# A minibinder on a clostridial zinc ribbon protein

The starting design is an 89-residue helical minibinder that sets its first two helices against a zinc ribbon domain-containing protein from Clostridium.

Target sequence: MFCKACGKEVGDEDSFCKYCGKQLKEVEKDYTISYKILWYDMCYFGNREKIKEKGSFISTIKVSSMNKLDASSKAMYKIKEIYNDIYSNYHWREWNYIIMCIY

Starting binder sequence: SEAERAAQEIEDQAILFLQYFFNFVDRKGLDPGLLARLARALYRGLSSGEIRNFDDLARYARRFFRENFGGRYDRELERMLRRVRRAFQ

Along binder helix 1, Leu18, Gln19 and Phe22 gather around target Met76, and Gln19 hydrogen bonds to the backbone of target Tyr97 and Ile99. Binder Glu11 and Asp26 form salt bridges with target Lys68 and Lys80, respectively. On helix 2, Pro32 and Leu35 meet target Tyr77, while Ala39, Tyr43 and Leu46 lie against target Leu69.

All structures and outcomes here are computed, with each effect inferred by comparing predicted interfaces, and none is measured. Every variant changes the binder alone and is compared with its parent, the best design up to that point.

## Around target Lys68 and Leu69

Would Glu11Asp hurt how the binder sticks to the target in the prediction? No, it likely has no real effect, and the parent stays. The shorter acid on helix 1 gives up the salt bridge and only grazes target Lys68 and Leu69, while binder Tyr43 gains a hydrogen bond to target Gln23. The bridge may be worth little, or the new bond may offset its loss.

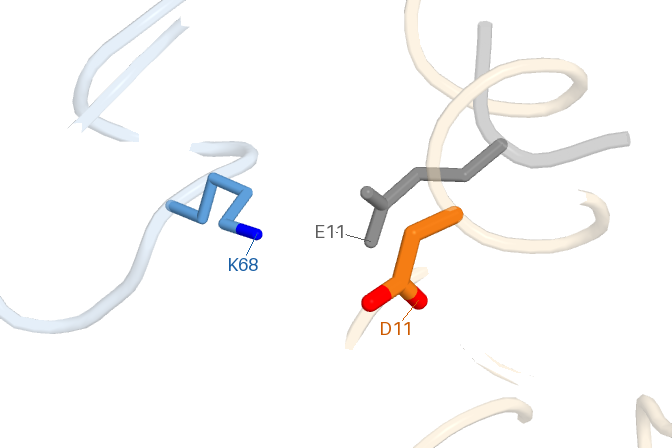
Glu11Asp beside target Lys68, with the old side chain in gray, the new one in orange and the target in blue. The close-ups each come from a single predicted structure, whose polar contacts are dashed; only those that persist from model to model count as bonds in the text.

True or false: with Ile15Trp, Leu18Thr and Phe22Leu, the binder is predicted to bind less well than its parent. True, far less well, and the variant is dropped. These helix 1 residues had covered target Ile102, Leu69, Met76 and Tyr97, among others, but now no reliable placement emerges. Added bulk at 15 or lost nonpolar surface at 18 and 22 could be responsible.

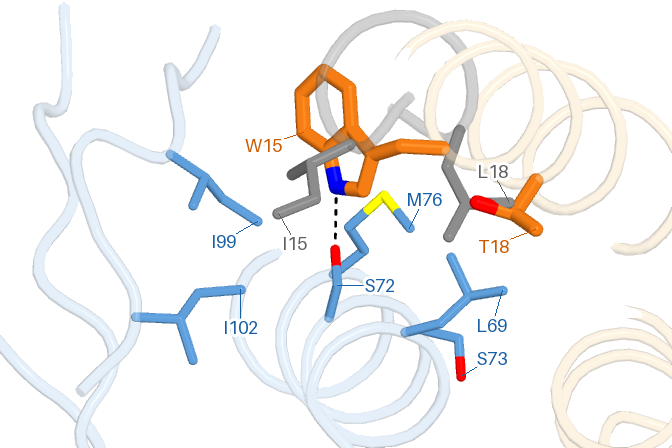
Ile15Trp and Leu18Thr near target Leu69, Met76, Ile99 and Ile102.

Would Tyr43His strengthen the binder's modelled grip? Yes, it strengthens predicted binding, and this variant becomes the parent. Like the tyrosine, the histidine on helix 2 rests against target Asn67 and Leu69, but it also touches and hydrogen bonds to target Glu26. A compact ring with polar nitrogens seems to suit a spot where a leucine borders polar side chains.

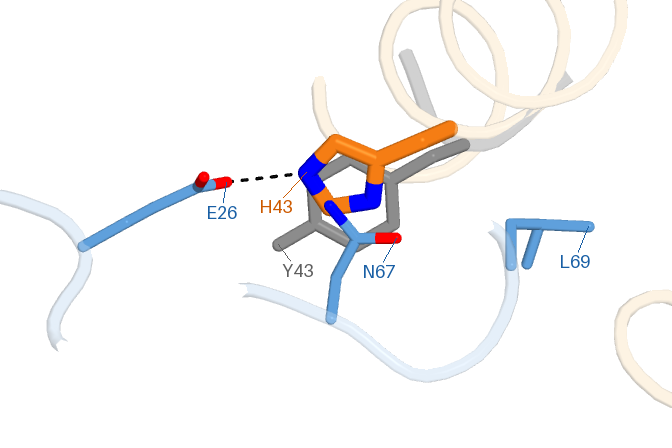
Tyr43His among target Glu26, Asn67 and Leu69.

## The face of the target helix

Would Leu18Phe, Phe22Ala and Asp26Lys together hurt predicted binding? Yes, severely, so the parent stands. The variant cannot be placed on the target with confidence. It enlarges the residue beside target Leu69 and Met76, removes the ring that met target Tyr77 and Tyr97, and swaps the partner of target Lys80 for a like charge. Any of these could do harm.

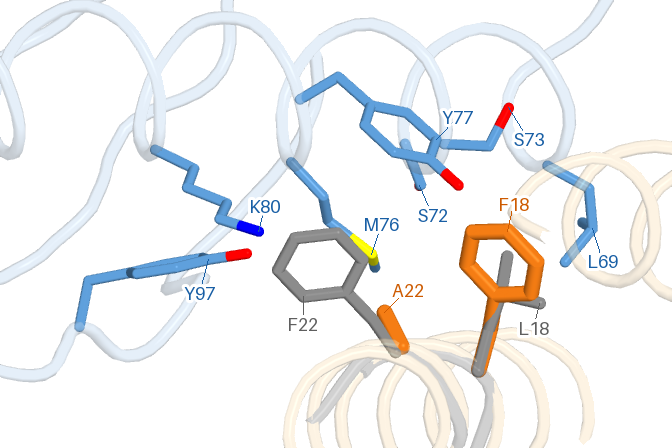
Leu18Phe and Phe22Ala, with the variant laid onto the earlier design's pose, near target Leu69, Met76, Tyr77, Lys80 and Tyr97.

True or false: Gln19Met, Asp26Thr and Leu46Tyr leave the binder with a weaker predicted hold. True, and they are not kept. Met19 lies against target Met76, Tyr97 and Ile98, but lacks the amide that bonded to the strand backbone. Thr26 still touches target Lys80 without a salt bridge, and Tyr46 loses the leucine's contact with target Leu69. The cost cannot be divided among the changes.

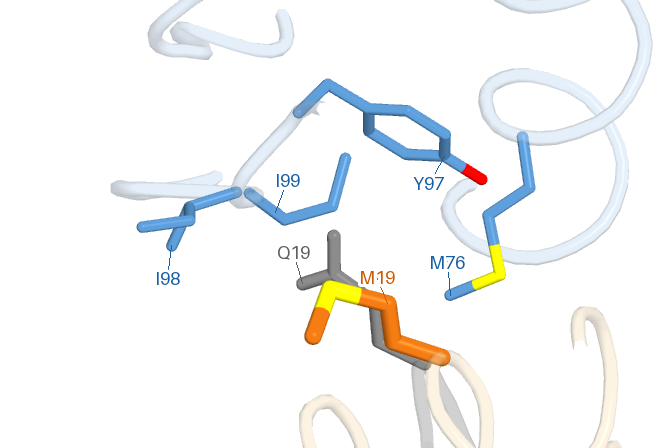
Gln19Met beside target Met76, Tyr97, Ile98 and Ile99.

Would Ala39Phe be expected to strengthen the grip? No, it greatly weakens the predicted grip, and the parent is retained. The alanine on helix 2 sat against target Leu69, and with phenylalanine there the complex has no dependable arrangement. The likely explanation is that a large ring does not fit where the two proteins come so close.

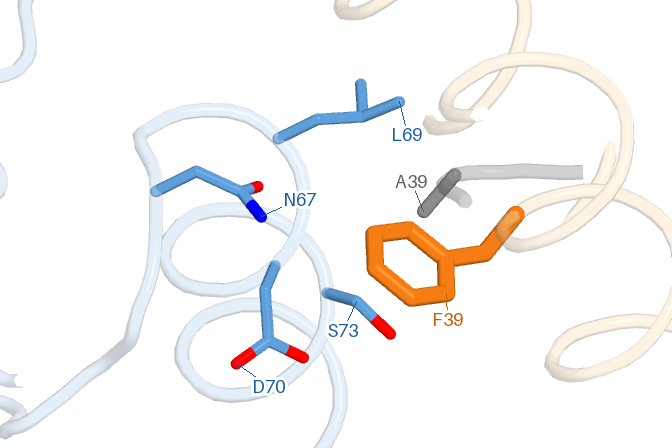
Ala39Phe near target Asn67, Leu69, Asp70 and Ser73.

Would Phe22His hurt how the binder sticks in the model? No, it should actually help, and it is carried forward. The histidine keeps contact with target Met76, Lys80 and Tyr97, lets go of Tyr77, and adds a hydrogen bond to Tyr97. Next door, binder Asn23 gains hydrogen bonds to target Lys80 and Asn96. This partly polar site appears to reward a ring that can also hydrogen bond.

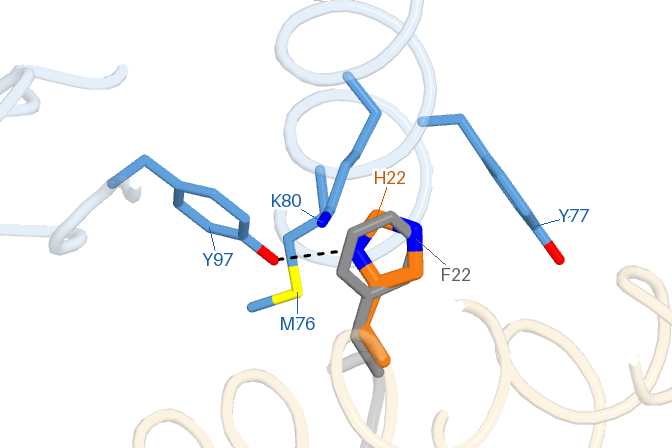
Phe22His among target Met76, Tyr77, Lys80 and Tyr97.

True or false: with Leu18Ala, the binder is expected to bind less well than its parent. True, and by a wide margin, so leucine stays. It had nestled against target Met76, which alanine hardly reaches. Binder His22 also loses its hydrogen bond to target Tyr97, and Gln19 its contact with target Ile98. The leucine's nonpolar bulk probably helps seat this whole stretch of helix 1.

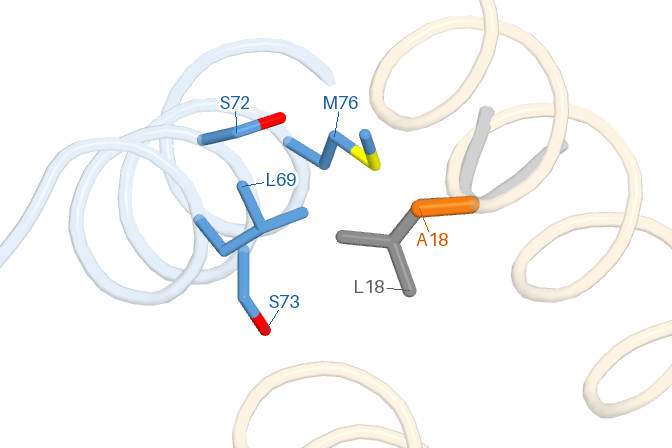
Leu18Ala facing target Leu69, Ser72, Ser73 and Met76.

## The binder's loop and helices 2 and 3

Would Gly29Lys strengthen the computed grip? No, predicted binding stays roughly where it was, and the parent is unchanged. Neither residue at this loop position keeps contact with the target, so the new charge has no evident partner there. A few contacts shift elsewhere, with no apparent net effect.

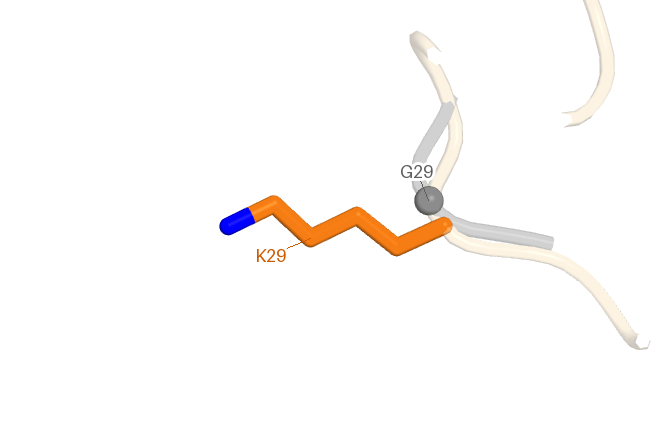
Gly29Lys, with no target residue close enough to be drawn.

Would Ser47Ala hurt predicted binding? No, it likely makes no real difference, and the parent stays. Neither serine nor alanine at this helix 2 position engages the target consistently, so removing the hydroxyl takes nothing obvious from the interface.

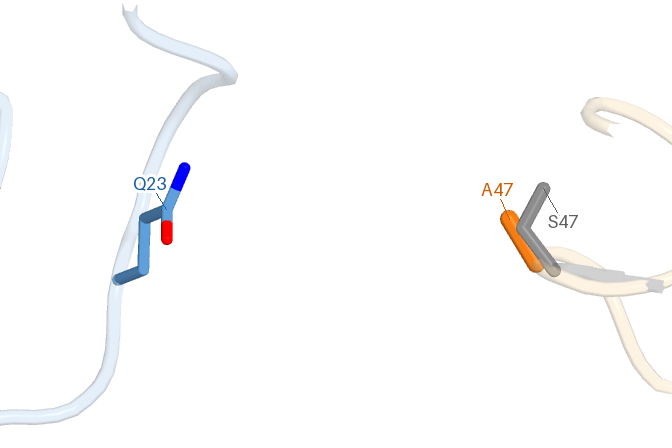
Ser47Ala near target Gln23.

True or false: with His43Thr, modelled binding falls below the parent's. True, it falls far below, and histidine is retained. Threonine makes a hydrogen bond to target Asn67, but loses the ring's close fit against Asn67 and Leu69. Since tyrosine also provided that fit, the position seems to need a ring's reach and surface, which a hydrogen bond alone does not replace.

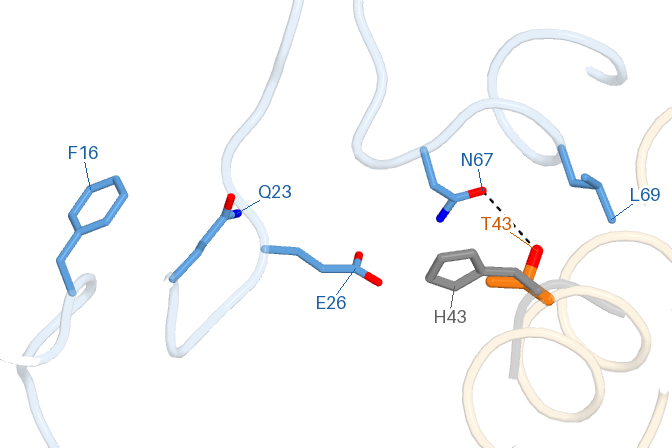
His43Thr near target Phe16, Gln23, Glu26, Asn67 and Leu69.

Would Phe54Leu strengthen the predicted grip? No, the modelled binding is about the same, and the change is not adopted. Position 54 lies on helix 3 and makes no lasting target contact with either side chain, which probably explains why the swap is tolerated.

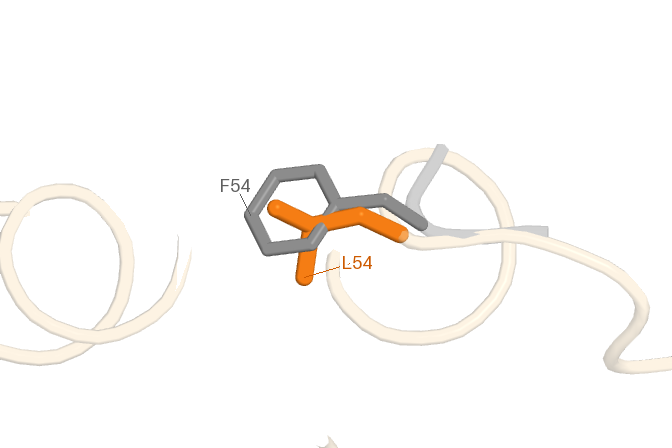
Phe54Leu, with no target residue within drawing distance.

## The target's strand and Tyr77

Would Asp12Glu, Gln19Asn and Val25Leu together hurt predicted binding? No, they should help, and all three enter the new parent. Asn19 preserves the hydrogen bonds to the backbone of target Tyr97 and Ile99 and adds contact with target Met76. Binder Leu16 now meets target Ile98, although Asn23 loses its bond to target Lys80. Positions 12 and 25 have no stable target contact before or after. The shorter amide may fit more snugly, but no variant tests it alone.

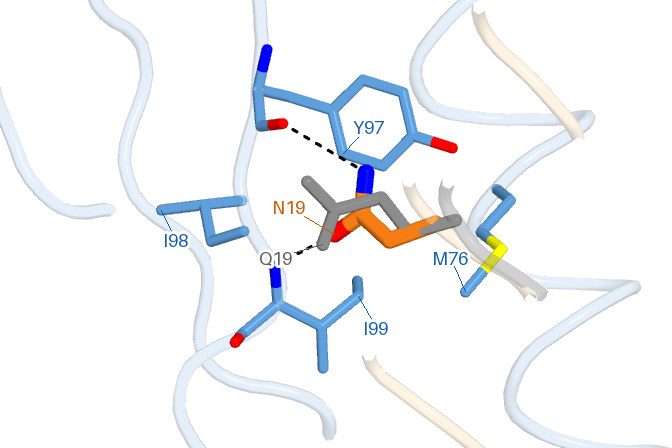
Gln19Asn beside target Met76, Tyr97, Ile98 and Ile99.

True or false: with His22Phe, Asn23Gln and Leu35Ala, the binder is predicted to hold less well. True, so the parent stands. Phe22 regains target Tyr77 but cannot make the hydrogen bond to target Tyr97. Gln23 trades a bond with target Asn96 for one with the Tyr97 backbone. Ala35 only brushes target Ser73, where leucine spanned Ser73, Met76 and Tyr77. The result fits the earlier preference for His22, though the other changes may contribute.

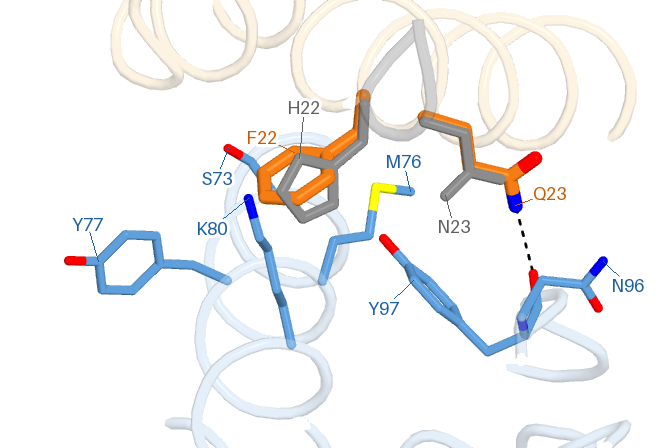
His22Phe and Asn23Gln near target Met76, Tyr77, Lys80, Asn96 and Tyr97.

Would Leu35Thr, Ala36Asn and Arg40His strengthen the modelled grip? No, they weaken it in the prediction and are set aside. Thr35 keeps target Ser73 but loses Met76 and Tyr77. Asn36 loses alanine's contact and backbone hydrogen bond with target Tyr77, and the backbone bond from binder Pro32 to that residue goes too. His40 gains a hydrogen bond to target Asp70, apparently too little to make up for helix 2 releasing the tyrosine.

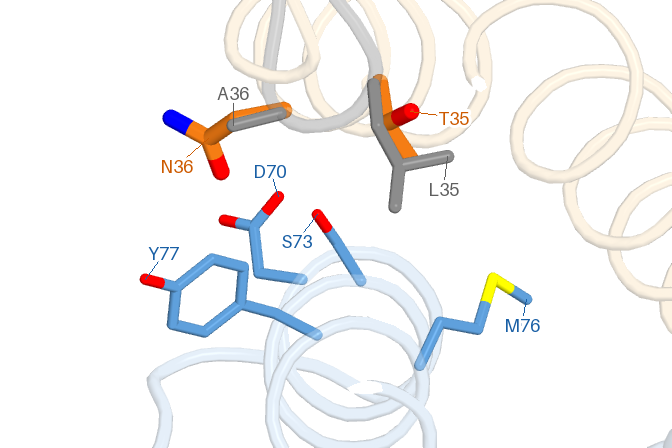
Leu35Thr and Ala36Asn near target Asp70, Ser73, Met76 and Tyr77.

Would Gly33Trp hurt how the binder is predicted to stick? No, there is likely no real effect, and the parent stays. Despite its size, tryptophan at this helix 2 position only skims target Tyr77, as glycine did. Binder Asn19 loses contact with target Met76, with no clear cost. The ring presumably has room but little to rest against.

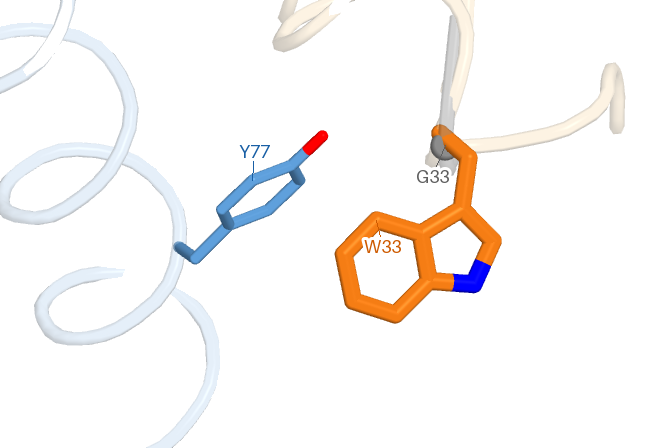
Gly33Trp near target Tyr77.

True or false: Leu35Ile, Arg40His and Leu42His lower the expected binding. True, and the variant is dropped. Ile35 keeps target Ser73 and Tyr77 but misses Met76, and binder Ala36 loses its backbone bond to Tyr77. His40, like the arginine, scarcely meets target Asp70, while His42 loses the leucine's faint contact with target Leu69. A poorer fit at 35 is plausible, as is a disturbed helix 2 from the polar residue at 42.

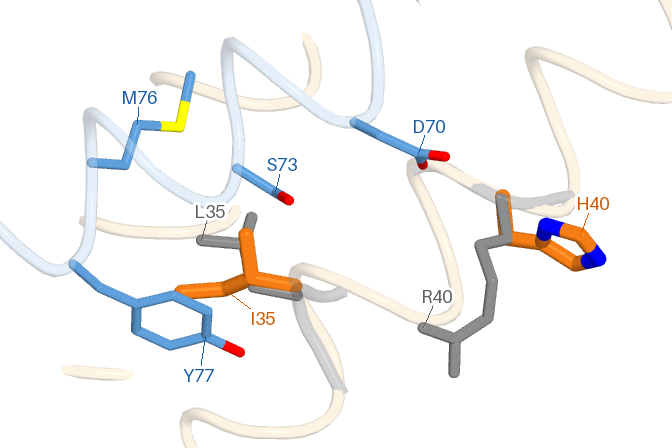
Leu35Ile and Arg40His near target Asp70, Ser73, Met76 and Tyr77.

Would Tyr20Met strengthen the predicted grip? No, computed binding remains about level, and the parent is kept. The tyrosine on helix 1 only grazed target Ile98, and methionine makes no consistent contact. Binder Leu16 and Asn19 also lose touch with Ile98, so the contacts do not fully explain the unchanged outcome.

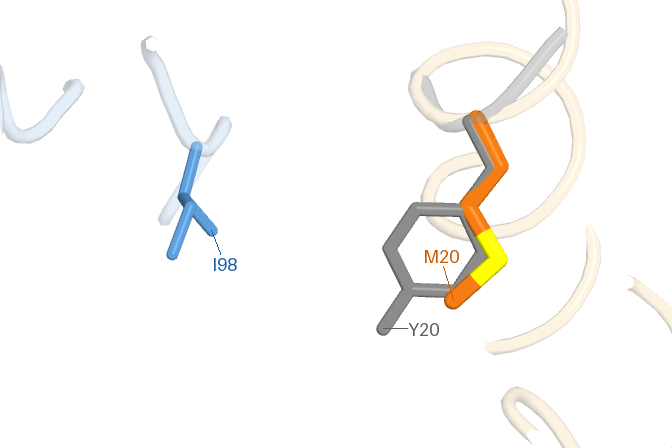
Tyr20Met near target Ile98.

## The resulting design and the target's preferences

The best design overall carries Tyr43His, Phe22His, Asp12Glu, Gln19Asn and Val25Leu. It is predicted to bind far better than the starting design, and its interface is modelled with confidence.

Final binder sequence: SEAERAAQEIEEQAILFLNYFHNFLDRKGLDPGLLARLARALHRGLSSGEIRNFDDLARYARRFFRENFGGRYDRELERMLRRVRRAFQ

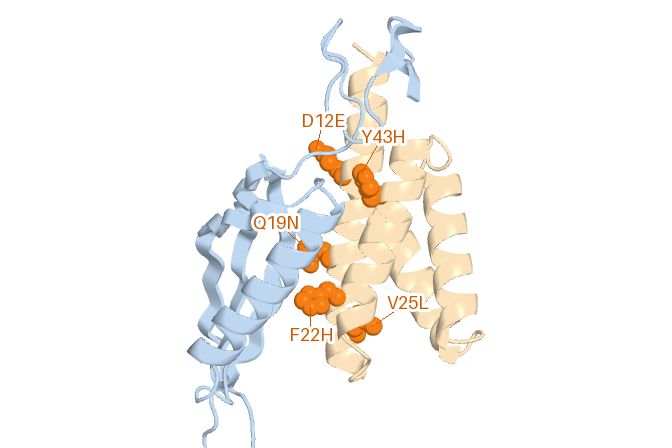
The final complex, with the target in pale blue, the binder in pale orange and the side chains that differ from the start as orange spheres.

The predictions favor a binder that covers the target's nonpolar Leu69 and Met76 and hydrogen bonds to the groups around them. On helix 1, that means leucine at 18 and histidine at 22, whose ring lies against target Met76 and bonds to Tyr97. An amide at 19 can bond to the target's strand backbone, and the best design uses asparagine. Binder Asn23 and Asp26 meet target Asn96 and Lys80, though neither is tested alone.

On helix 2, the predictions favor histidine at 43, beside target Glu26, Asn67 and Leu69, and a small residue at 39. Leu35 and Ala36 against target Tyr77, and Leu46 against target Leu69, also look worth keeping, on the weaker evidence of combined changes.

The clearest things to avoid are shrinking Leu18, replacing the ring at 43 with a short side chain, and crowding position 39, each of which brings a large predicted loss. The single changes tried at binder positions 11, 20, 29, 33, 47 and 54 leave predicted binding about the same.